Minibinder design against a Pseudonocardiales SGNH/GDSL hydrolase

Target, an SGNH/GDSL hydrolase family protein or possibly one domain of it: MAAGWAAALSACVVFTGACTASVTATPSPASESPVTTALPPGLDYVALGDSYTAGPLIPTLTGMPTGCFRSTGNYPALVAQAIRPASFTDVSCGGAATPDLTRSQSVSLNGRNIPQLQALAPDTDLVTLGIGGNDIGFIEIVNTCARLSKTDPAGAACRSHYTSGGTDQLAARIAATAPKVAAGLRAVRDRAPNARVLLVGYPVLVPDSGPGCFPDVPFTTGDIGYLRAVEQQLNAMLAEQAQAVDATYVDTYTPSIGHDWCQPTGTKWIEALKPTSPAAPVHPNALGMQATARAVLATLGH

Starting binder, 70 residues: SRRELEEAERELREVYGKLADRIFEIWFNGNPGDEEIEKELRRLLKRQAELMKEIKKLRAEIEEEERRER

Folding the sequences together gives this model.
């Protein structure tokens, strides 16, 4: 019986030699000047967004309408200072939601902001957009939870309020906002087809882990945990919508961990209900805007 | 002088606190059309701009004086 089937000898030798890291860690080429973070001055940059873009009450108020509360210290202005674009237009506006991308927005001090997409042109090269928080009712959520949470110091009255119908109302609002964000990003693409489009996420508000700072900021441990999850879900939705339309998502949350509203002045990047640095309540301060600008610049390769 | 700078900086912090309170009322109370709040907001924004300009001027004067003393 000659069953001489020579098994095909695959010397699938552990090609560990082929896995050597000898090809790795090559020093950066030293051929030219150090890598610059500045973009060429021919770039046209338009910034869109809400109050987390505009930077209300961060010195110094700029732009029209005044009631949008744009700041010369906001992250679009800081990005523009670094990349030195040929043109820079900031149409971000306090209170903006996805409808305000296509509709004019009435604001305080008898002002009106243009539909933000109207600032885009076919030759726009860079667009930053931060939106979606007002669509889910961020202001209403903070106000409601600040009232409810202190009525039950050991409980989670805010969470109970938003989950009392057997569904999570805030999760549902996030899901309903997803197609609106996607439509806004597609509209940006349609108006500025050659632009790099960055969707900028929201930085930390409440501590990333553990309890809050009750009663100084009047949110209980249970409600802090709920609001943490809501913000993380909002950012996850934003990242998904950016990816779906080939826009770039800018993660501002991860680098902001440890800089929540419970931290001391000089450490927090976002103010609580009673600010201790120049910024609006429940909004980024100058340090937070600098951090968001760094995240945007890193995404651009600066 | 340094005393004038400290007084201006103190007033700016007070104006800023009032601005934060008015912004909170407008945004968190959902009634941005309140005439008295809007009037106060305009006054506070004007005063903030004046103080920022004065502080910038005073800081520049103090820095120049310190440079000459060296």
């Amino acid at each position: 019986m000659a069953a001489g089937w020579a098994a095909a000898l695959s010397a699938c030798v552990v090609f560990t030699g082929a896995c050597t890291a000898s090809v790795t860690a090559t020093p950066s080429p030293a051929s030219e000047s150090p890598v610059t973070t500045a973009l060429p001055p021919g770039l046209d940059y338009v910034a869109l967004g809400d109050s987390y873009t505009a930077g209300p009450l961060i010195p110094t108020l700029t732009g029209m309408p005044t009631g949008c509360f744009r700041s010369t210290g906001n992250y679009p202005a800081l990005v523009a200072q670094a990349i030195r674009p040929a043109s820079f237009t900031d149409v971000s506006c306090g209170g903006a939601a996805t409808p305000d991308l296509t509709r004019s927005q009435s604001v305080s001090l008898n002002g009106r902001n243009i539909p933000q997409l109207q600032a885009l042109a076919p030759d726009t090269d860079l667009v930053t957009l931060g939106i979606g928080g007002n669509d889910i009712g961020f202001i209403e959520i903070v106000n409601t939870c600040a009232r409810l949470s202190k009525t039950d110091p050991a409980g989670a009255a805010c969470r109970s309020h938003y989950t009392s119908g057997g569904t999570d109302q805030l999760a549902a609002r996030i899901a309903a906002t997803a197609p609106k964000v996607a439509a806004g990003l597609r509209a940006v693409r349609d108006r500025a087809p050659n632009a790099r489009v960055l969707l900028v996420g929201y930085p930390v508000l409440v501590p990333d882990s553990g309890p809050g700072c009750f009663p100084d900021v009047p949110f209980t441990t249970g409600d802090i945990g709920y609001l943490r999850a809501v913000e993380q879900q909002l950012n996850a939705m934003l990242a998904e919508q950016a990816q779906a339309v080939d826009a770039t998502y800018v993660d501002t949350y991860t680098p902001s961990i440890g800089h929540d509203w419970c931290q001391p002045t000089g450490t927090k990047w976002i103010e609580a209900l009673k600010p201790t640095s120049p910024a609006a309540p429940v909004h980024p301060n100058a340090l937070g805007m600098q951090a968001t600008a760094r995240a945007v610049l890193a995404t651009l390769g600066h | 002088s340094r005393r004038e700078l400290e007084e201006a900086e103190r007033e700016l912090r007070e104006v800023y606190g009032k601005l934060a309170d008015r912004i909170f009322e407008i945004w968190f109370n959902g009634n941005p059309g309140d005439e008295e709040i809007e009037k106060e907001l305009r006054r506070l924004l004007k005063r903030q701009a004046e103080l920022m300009k004065e502080i910038k001027k005073l800081r520049a004067e103090i820095e120049e004086e310190e440079r000459r003393e060296r």

The site consisted mostly of target loops, including the stretches P56 to L61 and L273 to H283, along with the strand S106 to S108 and the helical residues I139, V142 and N143. The binder lay across it with two helices. Helix 1 reached the proline-rich loop around target P278 and P281, while helix 2 met target L61, F69 and L109. All structures and effects described here came from computational prediction and scoring of the interface, with nothing measured. Each mutant was made from the best design so far, the incumbent, and compared with it.

Mutant 1 combined A20->K in helix 1 with R42->F in helix 2. A20 had nestled against target P275 and P281, and R42 had lain along target L109. The mutant was predicted to bind more weakly, so the starting design remained the incumbent. K20 kept only P275, and F42 merely grazed L109. A long, charged lysine may fit poorly beside two proline rings, though either change could have been responsible.

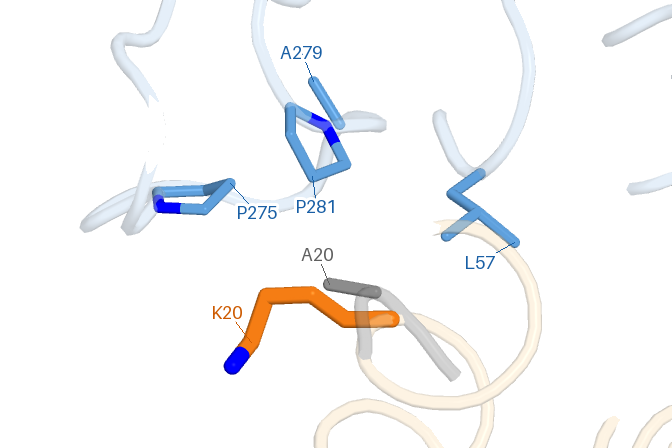
A20->K beside target L57, P275, A279 and P281, with the old side chain gray, the new one orange and target residues blue, as in all close-ups. Here and below, any dashes link polar atoms that lie close in one sampled model; the text counts only contacts that most of the models share.

Mutant 2 carried P32->M alone, in the loop between the binder's helices, where proline had only brushed target S108. Predicted affinity was higher, and this became the incumbent. M32 rested against both V107 and S108 of the target. Its longer, flexible, nonpolar side chain probably covered strand surface that the compact proline ring could not reach.

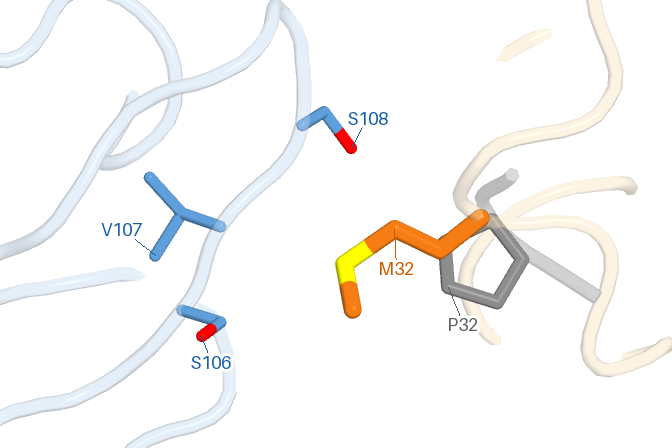
P32->M next to target S106, V107 and S108.

Mutant 3 brought together W27->H in helix 1 and E38->M and R42->Y in helix 2. W27 had touched target S51, P56, F69, G94 and H283. E38 had contacted target S108 and hydrogen-bonded to the backbone of target L109, the residue that R42 leaned on. The mutant ranked far worse and was dropped. No reliable binding arrangement emerged, so new contacts could not be read. Shrinking a large aromatic ring while removing a hydrogen-bonding side chain may have loosened both helices at once.

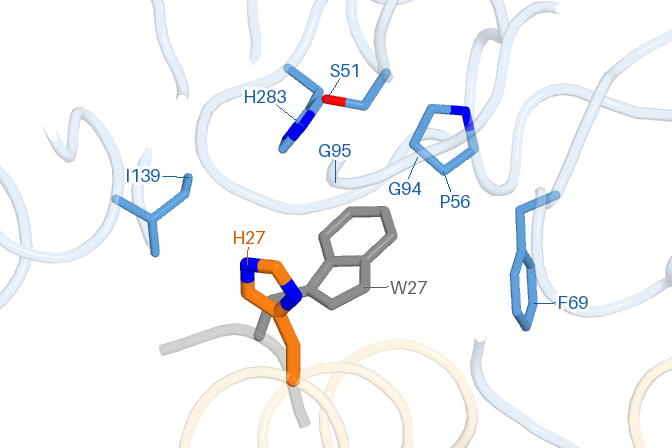
W27->H with target S51, P56, F69, G94, G95, I139 and H283.

Mutant 4 introduced I23->Y, N29->L and K53->A. I23, in helix 1, had sat against target L57 and F69. N29 had been at the fringe of target N143, and K53 had no lasting contact. Together the changes were predicted to stabilize the complex, and all three were carried forward. Y23 spanned target P56, L57, A280, P281 and H283, while L29 and A53 remained peripheral. Binder E38 gained further contact with target L109, and binder W27 gave up target S51, P56 and H283. The tyrosine was the likeliest contributor, since a broad ring can bridge two loops and lie against prolines, but it was not tested alone.

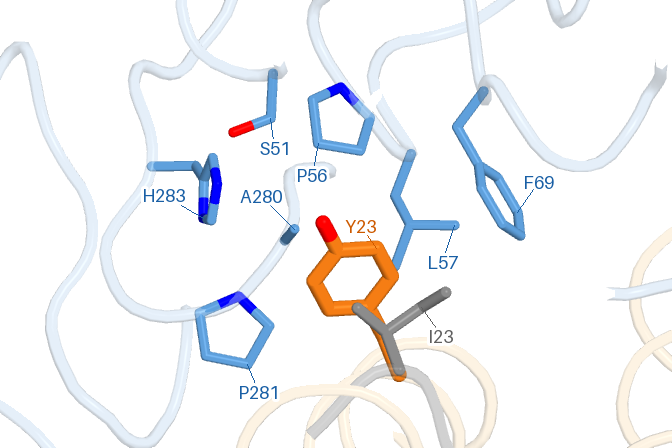
I23->Y among target S51, P56, L57, F69, A280, P281 and H283.

Mutant 5 comprised Y16->N in helix 1 and R42->L and Q48->I in helix 2. Y16 had reached target P59 and P278, R42 had contacted target L109, and Q48 had skimmed P59. Predicted affinity fell, and the incumbent stood. N16 retained only P278, I48 made no steady contact, and L42 still met L109. Binder Y23 also lost target H283. Asparagine was perhaps too short to bridge the two prolines, although the other changes may have contributed.

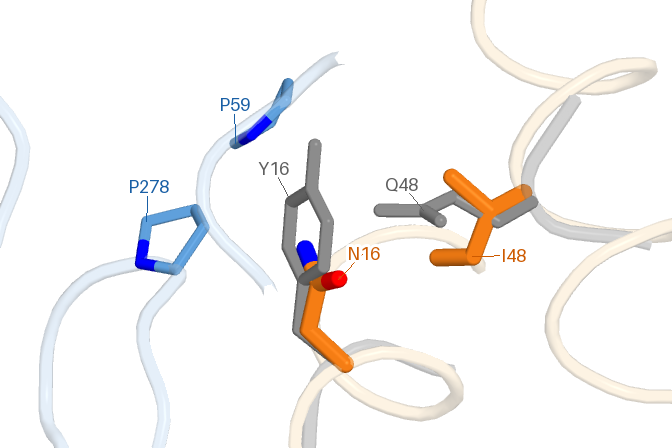
Y16->N and Q48->I near target P59 and P278.

Mutant 6 tested R13->W, at a helix 1 position with no regular target contact. It ranked about the same and was not kept. W13 lay over target T276, S277 and P278, but this extra coverage brought no clear predicted benefit, which the contacts did not explain.

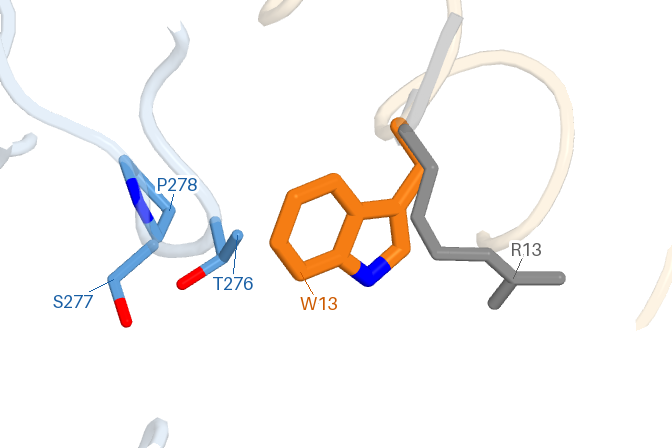
R13->W alongside target T276, S277 and P278.

Mutant 7 paired L12->F in helix 1 with M52->T in helix 2. L12 had made no steady contact, whereas M52 had rested on target P59. The pair was predicted to boost binding and gave the new incumbent. F12 touched both P59 and P278 of the target, and T52 only skirted target P59 and T60. Binder Y16 left P59 for target T276 and S277, forming a hydrogen bond to the T276 backbone. Plausibly the phenyl ring took over the proline surface and let Y16 settle elsewhere, though the two changes were never separated.

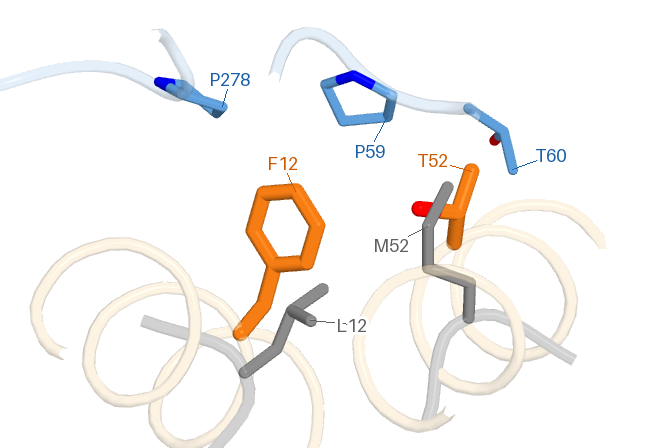
L12->F and M52->T around target P59, T60 and P278.

Mutant 8 combined R13->W with L41->M and K56->R, the latter two in helix 2. L41 had contacted target F69 and L109, while R13 and K56 had no steady partners. The mutant was predicted to bind much more weakly and was discarded. M41 kept the leucine's partners, R56 found none, and W13 again covered target T276 to P278. Binder Y16 lost T276 and hydrogen-bonded to the backbones of target S277 and A279 instead, while binder Q48 lost a hydrogen bond to the target L57 backbone. The rearrangement suggested crowding near W13.

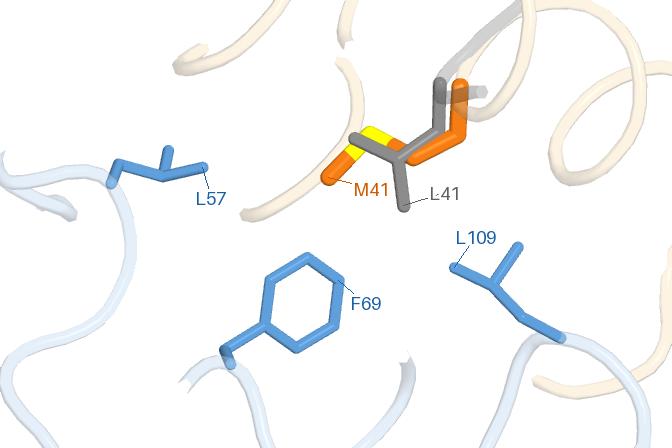
L41->M with target L57, F69 and L109.

Mutant 9 carried just R13->W and K56->R, replacing two residues that had stood clear of the target. It ranked far worse than the incumbent, which stayed. W13 occupied the same target stretch, and R56 grazed target T60. Binder Y16 again traded its T276 bond for bonds to S277 and A279, and binder A20 lost target P275. L41->M was thus not needed for the predicted loss.

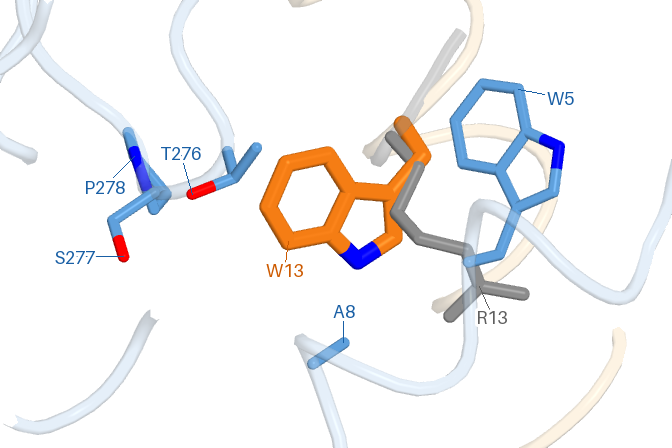
R13->W, with the old binder laid onto the new pose, shown with target W5, A8, T276, S277 and P278.

Mutant 10 made R13->W by itself, again replacing an arginine without steady contacts. Predicted affinity was much lower, and the change was rejected. W13 covered target T276 to P278, and binder Y16 once more exchanged its T276 bond for the other two. The change that had been neutral in mutant 6 was therefore costly once F12 and T52 were present. With F12 and Y16 now occupying this loop, a third ring probably competed for the same surface, and the extra hydrogen bond did not compensate.

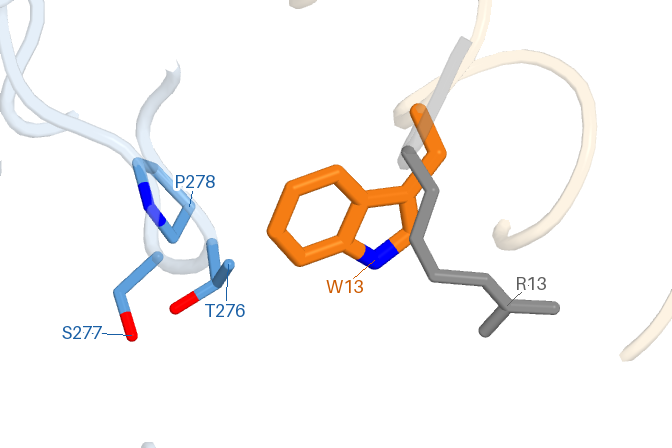
R13->W against target T276, S277 and P278.

Mutant 11 isolated K56->R, where the lysine had no persistent target contact. Predicted binding was essentially unchanged, so the incumbent was retained. R56 also stayed clear, although binder M32 lost touch with target V107. Swapping one positive side chain for another away from the interface seemed to matter little.

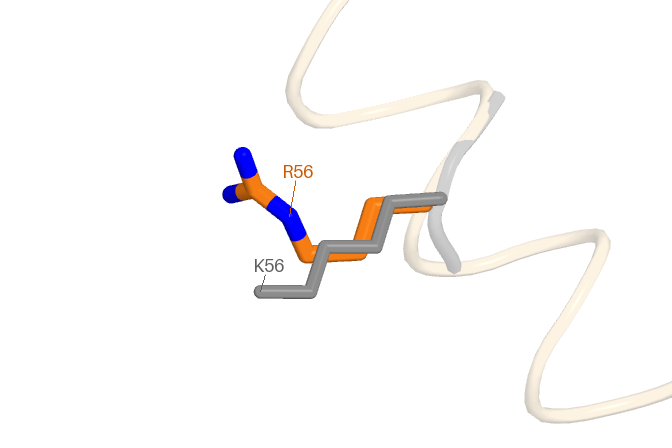
K56->R, with no target residue close enough to be drawn.

Mutant 12 joined L41->M to K56->R. L41 had sat against target F69 and L109, and K56 had had no partner. The mutant ranked level with the incumbent and did not replace it. M41 met the same two residues and R56 met none, suggesting that this greasy patch accepted either medium-sized nonpolar side chain.

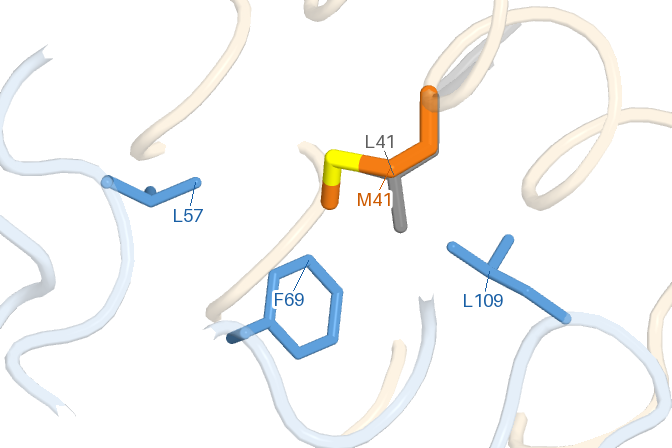
L41->M beside target L57, F69 and L109.

Mutant 13 made three changes in helix 1: Y16->D, Y23->Q and F24->R. Y16 had contacted target T276 to P278, including the T276 backbone bond. Y23 had touched target P56, L57, F69, A280, P281 and H283, and F24 had shared P281. The mutant ranked far worse and was set aside. The prediction could not place the binder with confidence. Polar or charged side chains were presumably poor substitutes for three rings on this largely nonpolar surface, but their separate effects were unknown.

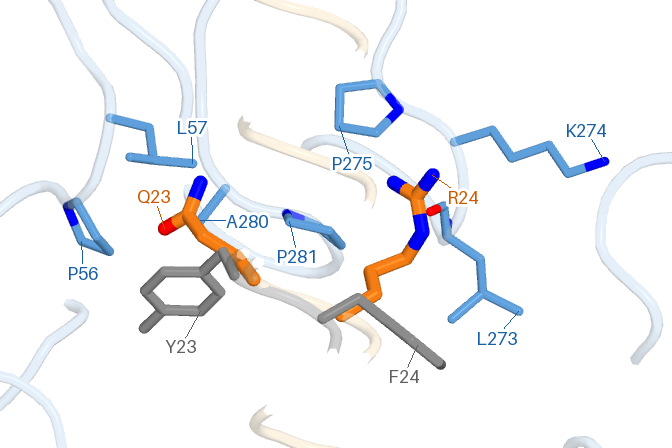
Y23->Q and F24->R, with the mutant laid onto the earlier design's pose, near target P56, L57, L273, K274, P275, A280 and P281.

Mutant 14 combined A20->F, Y23->H and Q48->D. A20 had fitted against target P275 and P281, and Y23 had bridged the target loops bearing L57 and P281. Q48 had touched target P59 and hydrogen-bonded to the L57 backbone. The changes were predicted to diminish binding sharply, and none was kept. F20 met target P275 and P278, H23 retained only L57 and A280, and D48 lost steady contact. Binder Y16 moved from target T276 and S277 to L57 and P59, while binder I26 picked up target S108. Bulk at position 20 may have shifted helix 1, and the smaller histidine and shorter aspartate may also have cost contacts.

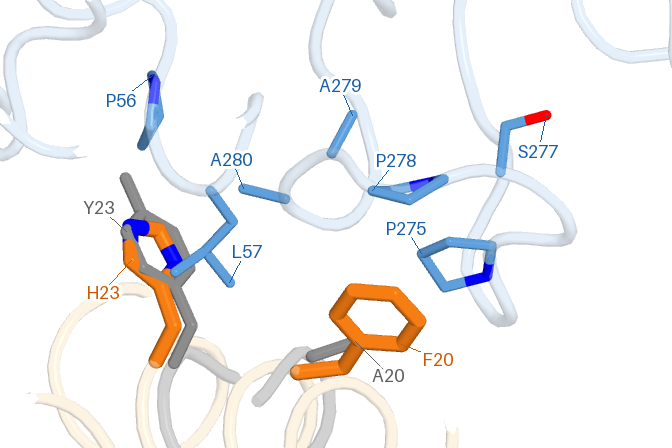
A20->F and Y23->H with target P56, L57, P275, S277, P278, A279 and A280.

The best design overall was mutant 7, which carried L12->F, I23->Y, N29->L, P32->M, M52->T and K53->A. It ranked far better than the start, and its interface was predicted with confidence.

Final sequence: SRRELEEAEREFREVYGKLADRYFEIWFLGNMGDEEIEKELRRLLKRQAELTAEIKKLRAEIEEEERRER

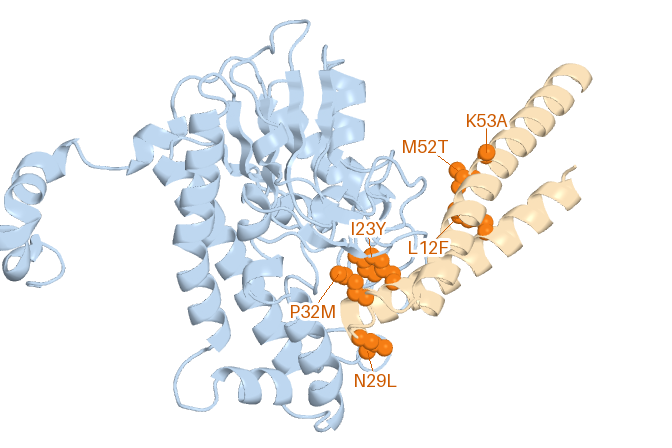
The whole final complex, with the target pale blue, the binder pale orange and side chains that differ from the start as orange spheres.

The predictions favored aromatic rings along helix 1, facing the target's proline-rich loops. Binder F12 bridged target P59 and P278, Y16 bonded to the T276 backbone, Y23 spanned P56, L57, P281 and H283, and F24 rested on P281. Further along, binder W27 covered target G94 and G95, and F28 met I139, V142, N143 and V282. A flexible nonpolar side chain at binder position 32 suited the target strand around V107. In helix 2, the favored design used nonpolar residues at 41 and 45 against target F69, L109 and L61, with leucine or methionine apparently acceptable at 41. It also kept polar side chains able to reach target backbone, E38 and R42 at L109 and Q48 at L57.

The predictions argued most directly against tryptophan at binder position 13 alongside F12 and Y16. They also disfavored large residues in place of A20, smaller polar residues at 16, 23 and 27, arginine at 24, and replacing the polar residues at 38, 42 and 48, though that evidence came only from combined changes.